The target is the Immunity protein 63 domain-containing protein from Myroides.

Target sequence: MPYLMEKDKEVELKIRNKIAQLVKKVEGVPEEFIPQLNVSNDFASPYIDIGFGGAVYLVVRERGVEYERTYYPEVDLLIKEVFKRIAFQLAVRDEAEQRKNEADYSFDKIEKLQLDYLNKFDLE

Starting binder: MTEEEIMAEIRALVAETKNEEVLMDWRQRFLRLGMIASDAGDLEALENVLENFRKLIEKKRAF

Co-folded model of the target and the binder:
């Protein structure tokens, strides 16, 4: 038990450090776009769950229903997905600020903006 | 449609598209937007979420 708790803390610190390092590559990433670690929510906002032995999951829940629980065998794979989702939220925000017709999303523009943010994070 | 019916439809679309990788980010986004609109009692926003989710699914399935 204590050894497993120490492994969990090592994995948590590694994730926090990698997120902090990468977030600096893009100015103004809102804190609410960054998945929380070990803080469950029911608001359809992805969060990181670290289980026994440092097993890492990305989880999405809404009103008591779990829609995603994806296992990541390596921290770097989790980080790739986390930043893909951060880049997506930045892209959605930027498209919403730029669009002239508030009723219509430009899905192609959002996808292009997401790729531009991903390139800035240098994960691809 | 009522708010409950729209939110149920959004959740049904999330389940229906579960295995479509291209929709992964969008499923989470529309689910969250629906929850926010539903919690606010904002029927117009909720209808907009459903309409945009349907448009995206149609676009991705058409090419």
């Amino acid at each position: 038990m204590p050894y497993l708790m120490e492994k969990d803390k090592e994995v948590e610190l590694k994730i926090r450090n990698k997120i902090a390092q990468l977030v600096k590559k893009v100015e103004g990433v809102p804190e609410e776009f960054i998945p929380q670690l070990n803080v469950s929510n029911d608001f359809a906002s992805p969060y990181i769950d670290i289980g026994f032995g440092g097993a890492v999951y990305l989880v999405v829940r809404e009103r008591g229903v779990e829609y995603e629980r994806t296992y990541y065998p390596e921290v770097d794979l989790l980080i790739k997905e986390v930043f893909k989702r951060i880049a997506f939220q930045l892209a959605v925000r930027d498209e919403a600020e730029q669009r002239k017709n508030e009723a219509d999303y430009s899905f192609d523009k959002i996808e292009k903006l997401q790729l531009d943010y991903l390139n800035k994070f240098d994960l691809e | 449609m009522t708010e409950e019916e729209i939110m149920a439809e959004i959740r049904a679309l999330v389940a229906e598209t579960k295995n479509e990788e291209v929709l992964m980010d969008w499923r989470q986004r529309f689910l969250r937007l629906g929850m926010i609109a539903s919690d606010a009692g904002d029927l117009e926003a909720l209808e907009n979420v459903l309409e945009n989710f349907r448009k995206l699914i149609e676009k991705k399935r058409a090419f």

All structures and binding outcomes here are predicted by computation, and none has been measured.

## Variant 1: K55M

Problem: Say whether K55M in the binder raises binding.

Solution: It doesn't; predicted binding falls. In the starting design, K55 on helix 3 forms a salt bridge with target D104. Methionine has a similar reach but no charge, so losing that pairing is a plausible cause. The variant cannot be placed reliably on the target, and the start remains the working design.

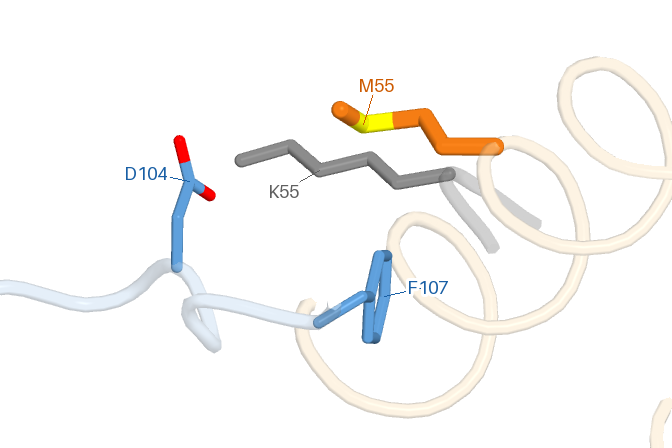
K55M beside target D104 and F107, with the old side chain in gray, the new one in orange and target residues in blue. The close-ups each come from a single predicted structure, whose polar contacts are dashed; only those that persist from model to model count as bonds in the text.

## Variant 2: R11V

Problem: Does R11V cost us anything in binding to the target?

Solution: Yes, a loss is predicted. Binder R11 reaches from helix 1 to make a salt bridge with E62 on a target strand. The variant's placement is uncertain, but a short, uncharged valine could not supply that bridge.

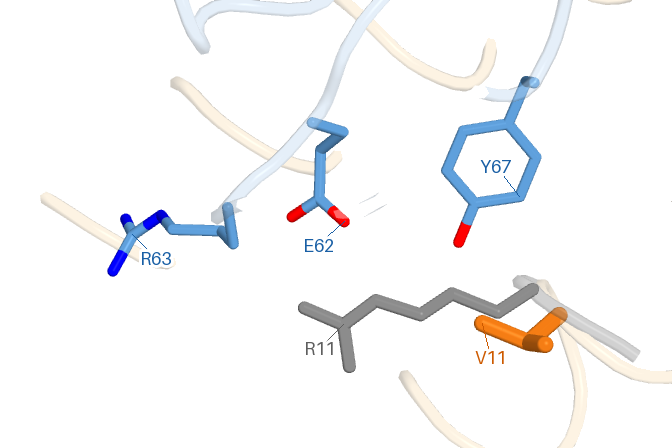
R11V overlaid on the earlier pose, near target E62, R63 and Y67.

## Variant 3: R32T/M35Q/K59L

Problem: Is R32T/M35Q/K59L a stronger or weaker binder than the working design?

Solution: Weaker, by prediction. In the working design, binder R32 hydrogen-bonds to the backbone of target F43, binder M35 rests against target F43 and E62, and binder K59 pairs with target D108. The edits remove two positive charges and make a hydrophobic side chain polar. No dependable complex emerges, and the blame cannot be divided among them.

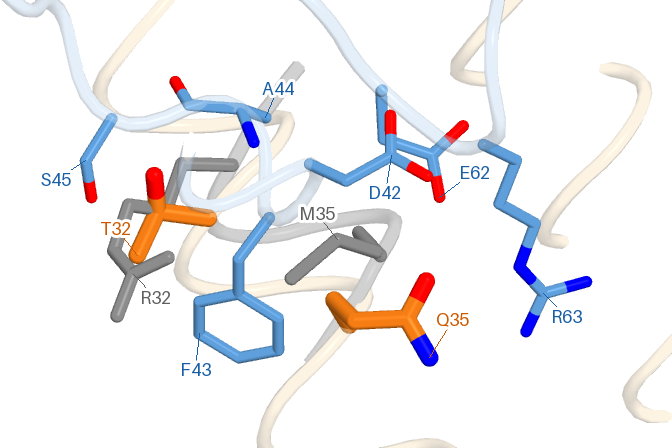
R32T and M35Q near target F43, A44 and E62.

## Variant 4: W26M

Problem: I'm deciding whether to order W26M. Does it bind better or worse than the working design?

Solution: Worse; binding is expected to drop. Binder W26, on helix 2, nestles among target F88, Y105, F107 and I110. Methionine is hydrophobic too, but probably too slender to cover this patch as the broad indole ring does. Its own contacts are unresolved.

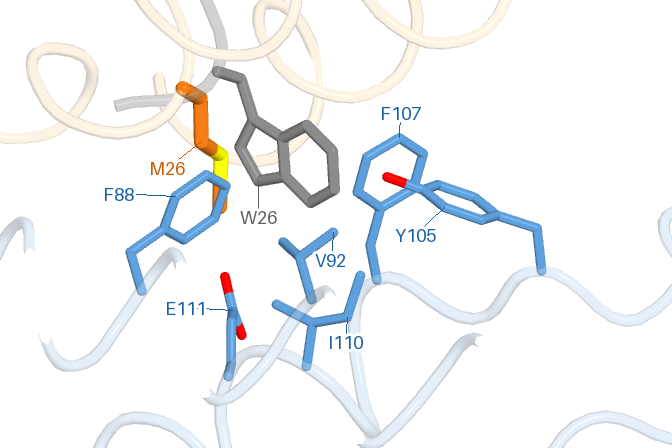
W26M among target F88, Y105, F107 and I110.

## Variant 5: R11Y/W26M/R32S

Problem: I'm thinking about R11Y/W26M/R32S for the binder. Is it worth it?

Solution: Probably not; binding is predicted to fall. W26M, already unfavorable alone, now comes with the removal of the arginines that contact target E62 and the F43 backbone. With no trustworthy pose, the share of each edit is unknown.

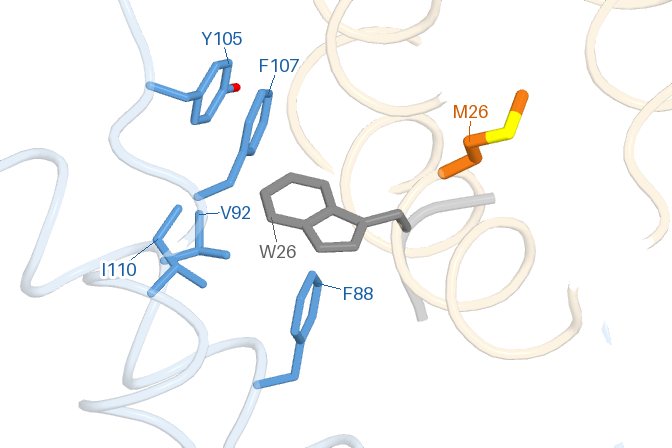
W26M from the triple variant, overlaid on the earlier pose near target F88, Y105 and F107.

## Variant 6: W26F

Problem: Would W26F bind the target less well than the working design?

Solution: Yes, less well in the prediction. Phenylalanine keeps an aromatic ring to offer target F88, Y105 and F107, yet the binder finds no clear seat. This suggests that tryptophan's size and shape matter as well as its aromatic character.

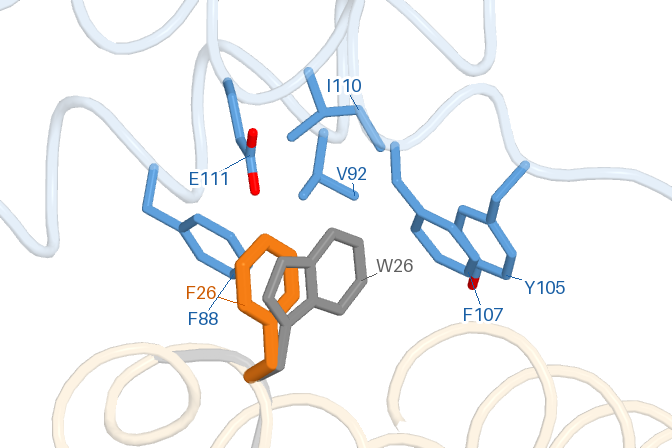
W26F overlaid on the earlier pose, with target F88, Y105, F107 and I110.

## Variant 7: M24K/D25Y/F63E

Problem: Say whether M24K/D25Y/F63E raises binding.

Solution: It does, and the predicted gain is large. On binder helix 2, M24 only grazes the target, whereas K24 forms a salt bridge with target E81, despite lying near the positive R85. Binder D25 pairs with target K84 and hydrogen-bonds to Q114, but puts a negative charge beside E81. Y25 instead hydrogen-bonds to target E81 and lies against E81, K84, R85 and F88.

At the binder's tail, F63 has no steady contact, and E63 sits near the like-charged target D108. A better match around target E81 is thus the likeliest explanation, though no edit is tested alone. All three enter the working design.

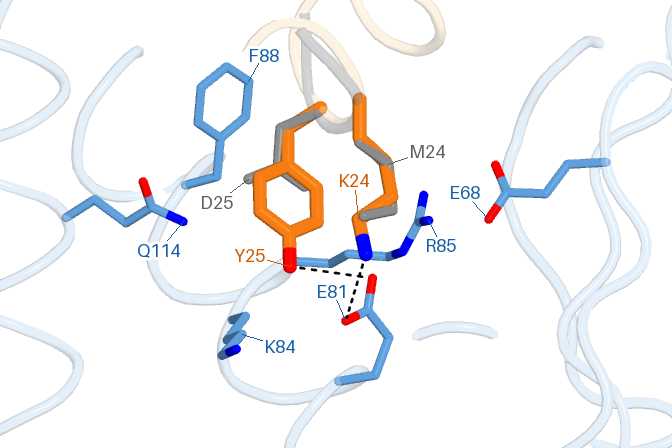
D25Y and M24K beside target E81, K84, R85 and F88.

## Variant 8: L31H/M35V/E63N

Problem: Does L31H/M35V/E63N cost us any binding?

Solution: Yes, a great deal of predicted binding is lost. Binder L31, on helix 2, fits against target A44, E62 and Y67, where a more polar histidine may sit poorly. M35V puts a branched side chain one turn along, and E63N removes a charge near target D108. The variant has no reliable pose, and these effects cannot be separated.

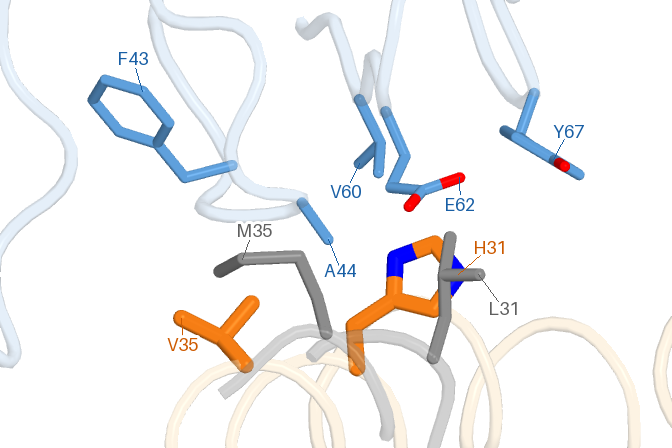
L31H and M35V overlaid on the earlier pose, near target F43, A44, E62 and Y67.

## Variant 9: R32M

Problem: Is R32M a stronger or weaker binder than the working design?

Solution: Neither; it is predicted to be about on par. Methionine keeps the arginine's packing against the target loop at A44 and S45 but loses the hydrogen bond to the F43 backbone. That bond and the charge appear dispensable, although new contacts, such as binder L33 with target Y105, may compensate. The edit is not kept.

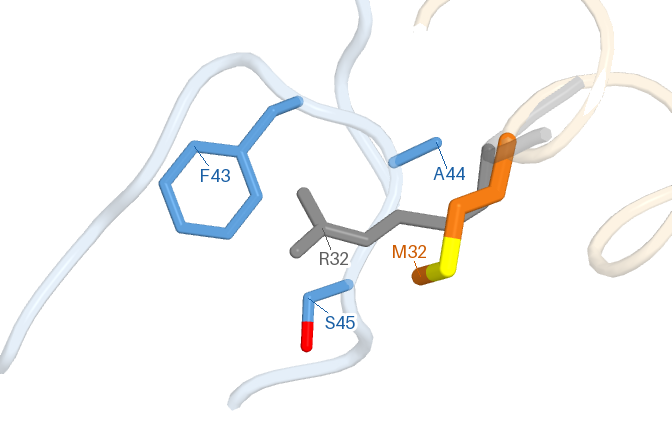
R32M beside target F43, A44 and S45.

## Variant 10: W26L

Problem: If I order W26L, should I expect better or worse binding than with the working design?

Solution: Much worse; computed binding drops sharply. Binder W26 now hydrogen-bonds to target E111 as well as touching F88, Y105, F107 and I110. Leucine gives no credible complex and, like methionine and phenylalanine, is probably too small for the site.

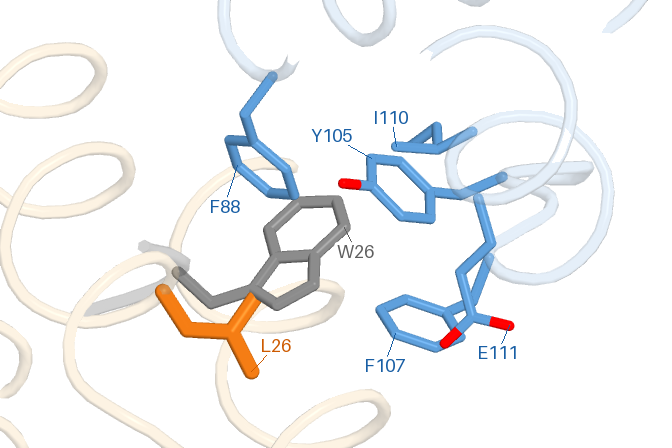
W26L among target F88, Y105, F107, I110 and E111.

## Variant 11: F30I/R32K/N52Y

Problem: Is F30I/R32K/N52Y worth trying in the binder?

Solution: Probably not; a steep fall in binding is predicted. Binder F30 only brushes target F107, and I30 has no steady partner. Binder K32 keeps the bond to the target F43 backbone, while binder Y52 retains target Y105 and adds F107.

These mild local changes do not explain the result. Elsewhere, binder L31 loses target A44 and E62, and binder W26 loses its bond to target E111, which may mean that helix 2 sits less snugly.

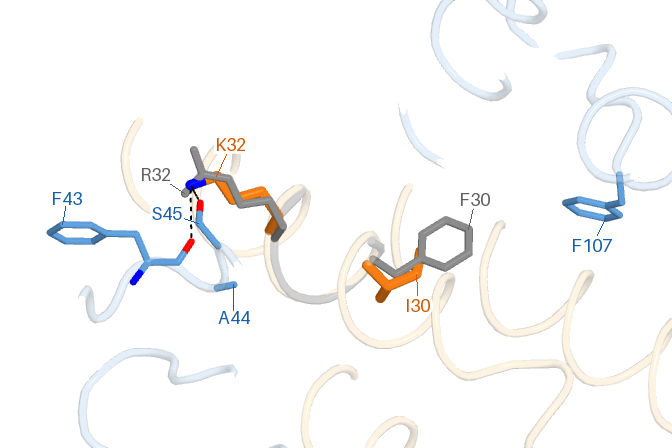
R32K and F30I with target F43, A44, S45 and F107.

## Variant 12: V14I/Y25E/N52Q

Problem: Would V14I/Y25E/N52Q bind less well than the working design?

Solution: Yes, far less well, as modelled. Binder I14 still meets target Y67, but E25 trades the tyrosine's broad contact for a salt bridge with target K84, and binder Q52 only skims target Y105 and F107. The binder shifts, parting its K24 from target E81 and its W26 from target F88 and Y105. Returning an acid to position 25 is a reasonable suspect, but that edit is not isolated.

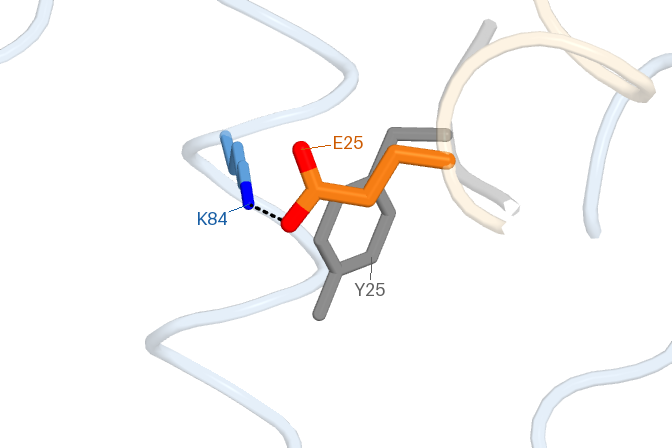
Y25E beside target K84, with the old binder overlaid on the new pose.

## Variant 13: V14M

Problem: Say whether V14M raises binding.

Solution: It doesn't; it greatly lowers predicted binding. Both valine and methionine at this helix 1 position lean on target Y67. Farther away, binder W26 loses its bond to target E111 and binder R32 moves from target A44 to S45. The longer side chain may nudge the helices, but the contacts do not account for so large a drop.

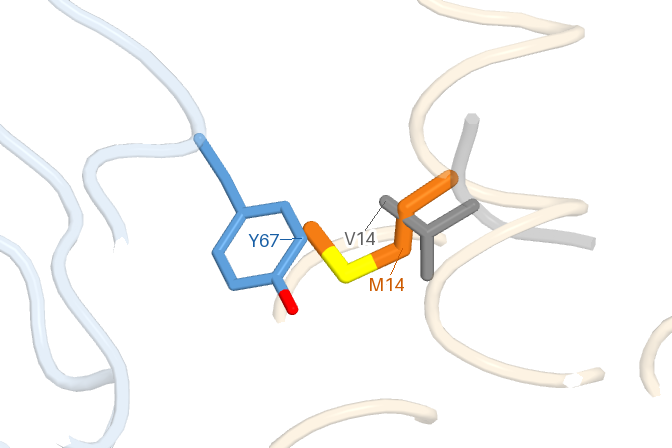
V14M beside target Y67.

## Variant 14: M35A

Problem: Does M35A cost us anything in binding?

Solution: No, it gains predicted binding. Binder M35, on helix 2, presses against target F43 and E62, which alanine scarcely reaches. Binder R11 gains contact with target R63, and binder K55 regains its bridge to target D104, while the links from binder D39 to target R63 and binder W26 to target E111 disappear. Less bulk here may let the rest of the interface settle more comfortably. M35A joins the working design.

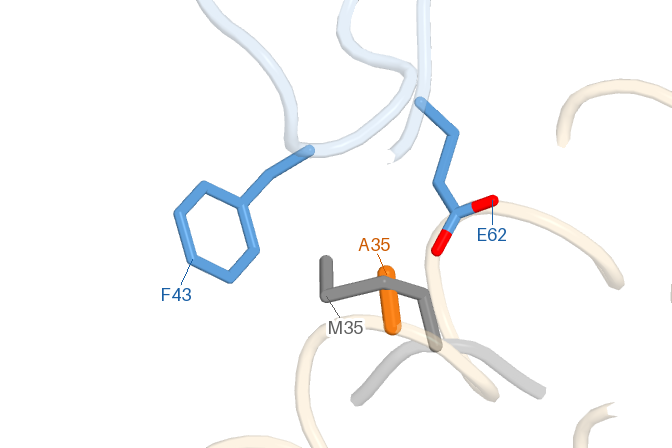
M35A beside target F43 and E62.

## Variant 15: A35L

Problem: Is A35L a stronger or weaker binder than the working design?

Solution: Much weaker, by prediction. Leucine restores contact with target F43 and E62, and binder D39 again pairs with target R63. However, binder R11 stops packing against target R63, as does binder R32 against target A44 and S45. With both leucine and methionine behind alanine, this position seems to prefer a small side chain.

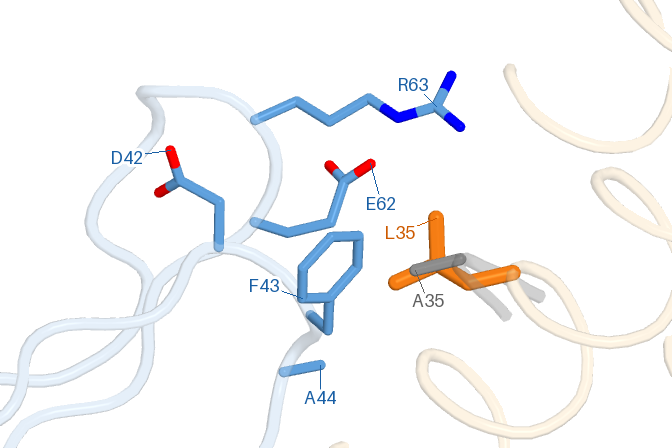
A35L near target F43, A44, E62 and R63.

## Variant 16: R29V

Problem: I'm considering ordering R29V. Does it bind better or worse than the working design?

Solution: Better; modelled binding improves. Arginine and valine at this helix 2 position both touch target F88 and V92. Valine plausibly suits those hydrophobic partners because it brings no charge or long, flexible chain. Binder W26 recovers its bond to target E111 while leaving Y105, binder Q28 gains a hydrogen bond to target Q89, and binder R32 lets go of the target F43 backbone. R29V is carried forward.

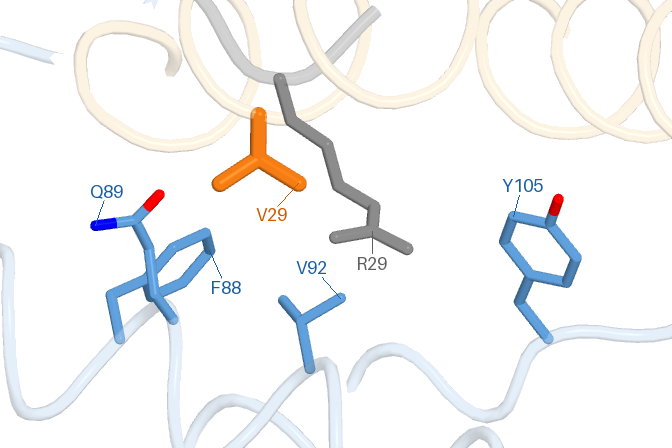
R29V near target F88, Q89 and V92.

## Variant 17: R32Q

Problem: What about R32Q for the binder? Is it worth it?

Solution: Not for binding; little change is expected. Binder R32 now makes a salt bridge with target E32 and touches A44. Glutamine replaces these contacts with hydrogen bonds to target S45 and Q89, while binder Q28 gives up its own bond to Q89. The trade looks even, again suggesting that the charge is optional. The working design keeps R32.

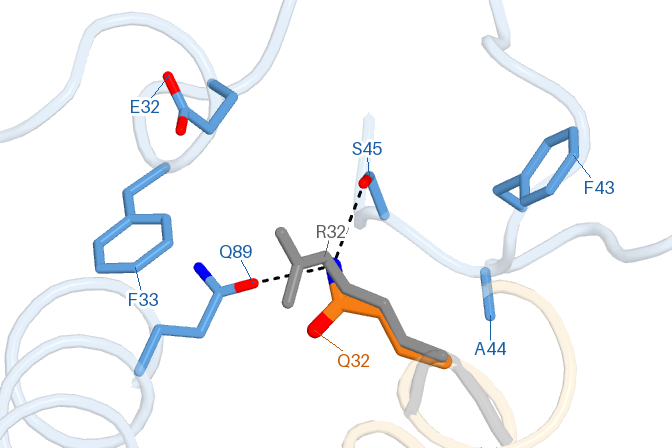
R32Q near target E32, A44, S45 and Q89.

## Variant 18: R32Y

Problem: Would R32Y bind the target less well than the working design?

Solution: Yes, it is predicted to bind far less well. Tyrosine lies against target F43 and Q89 in place of E32 and A44. The binder changes position, and its R11 loses the salt bridge to target E62. A rigid ring apparently cannot fit where flexible arginine, methionine and glutamine can, and the edit is dropped.

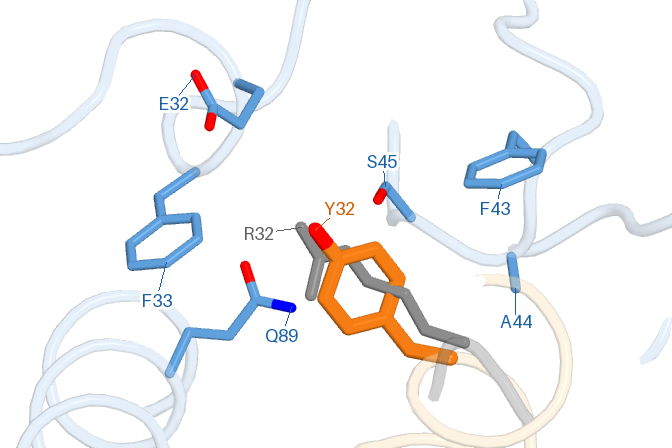
R32Y near target E32, F43, A44 and Q89.

## What the predictions favor

The best design overall carries M24K/D25Y/R29V/M35A/F63E. It has a confidently modelled interface and is predicted to bind far better than the start.

Final binder: MTEEEIMAEIRALVAETKNEEVLKYWRQVFLRLGAIASDAGDLEALENVLENFRKLIEKKRAE

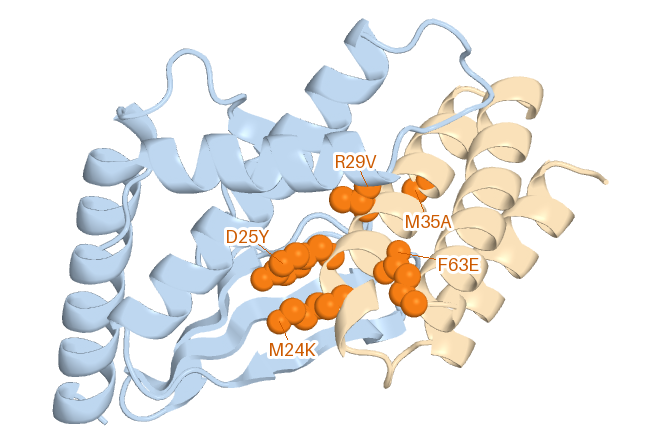
The final complex, with the target in pale blue, the binder in pale orange and side chains that differ from the start as orange spheres.

The predictions favor an interface built on binder helix 2, with tryptophan at 26 against target F88, F107 and I110, and a compact valine at 29 against target F88 and V92. Lysine at 24 and tyrosine at 25 complement the region around target E81, though their benefit is seen only together with F63E. Position 35 does best as alanine, and position 32 accepts a long, flexible side chain, charged or not.

Around this center, the predictions favor keeping binder R11 and K55 opposite target E62 and D104, and binder V14 against target Y67. Binder L31 and N52 also look worth keeping, although they are changed only in combination.

The edits to avoid are those that shrink binder W26, neutralize R11 or K55, or place methionine at 14, bulk at 35, tyrosine at 32 or, probably, an acid at 25.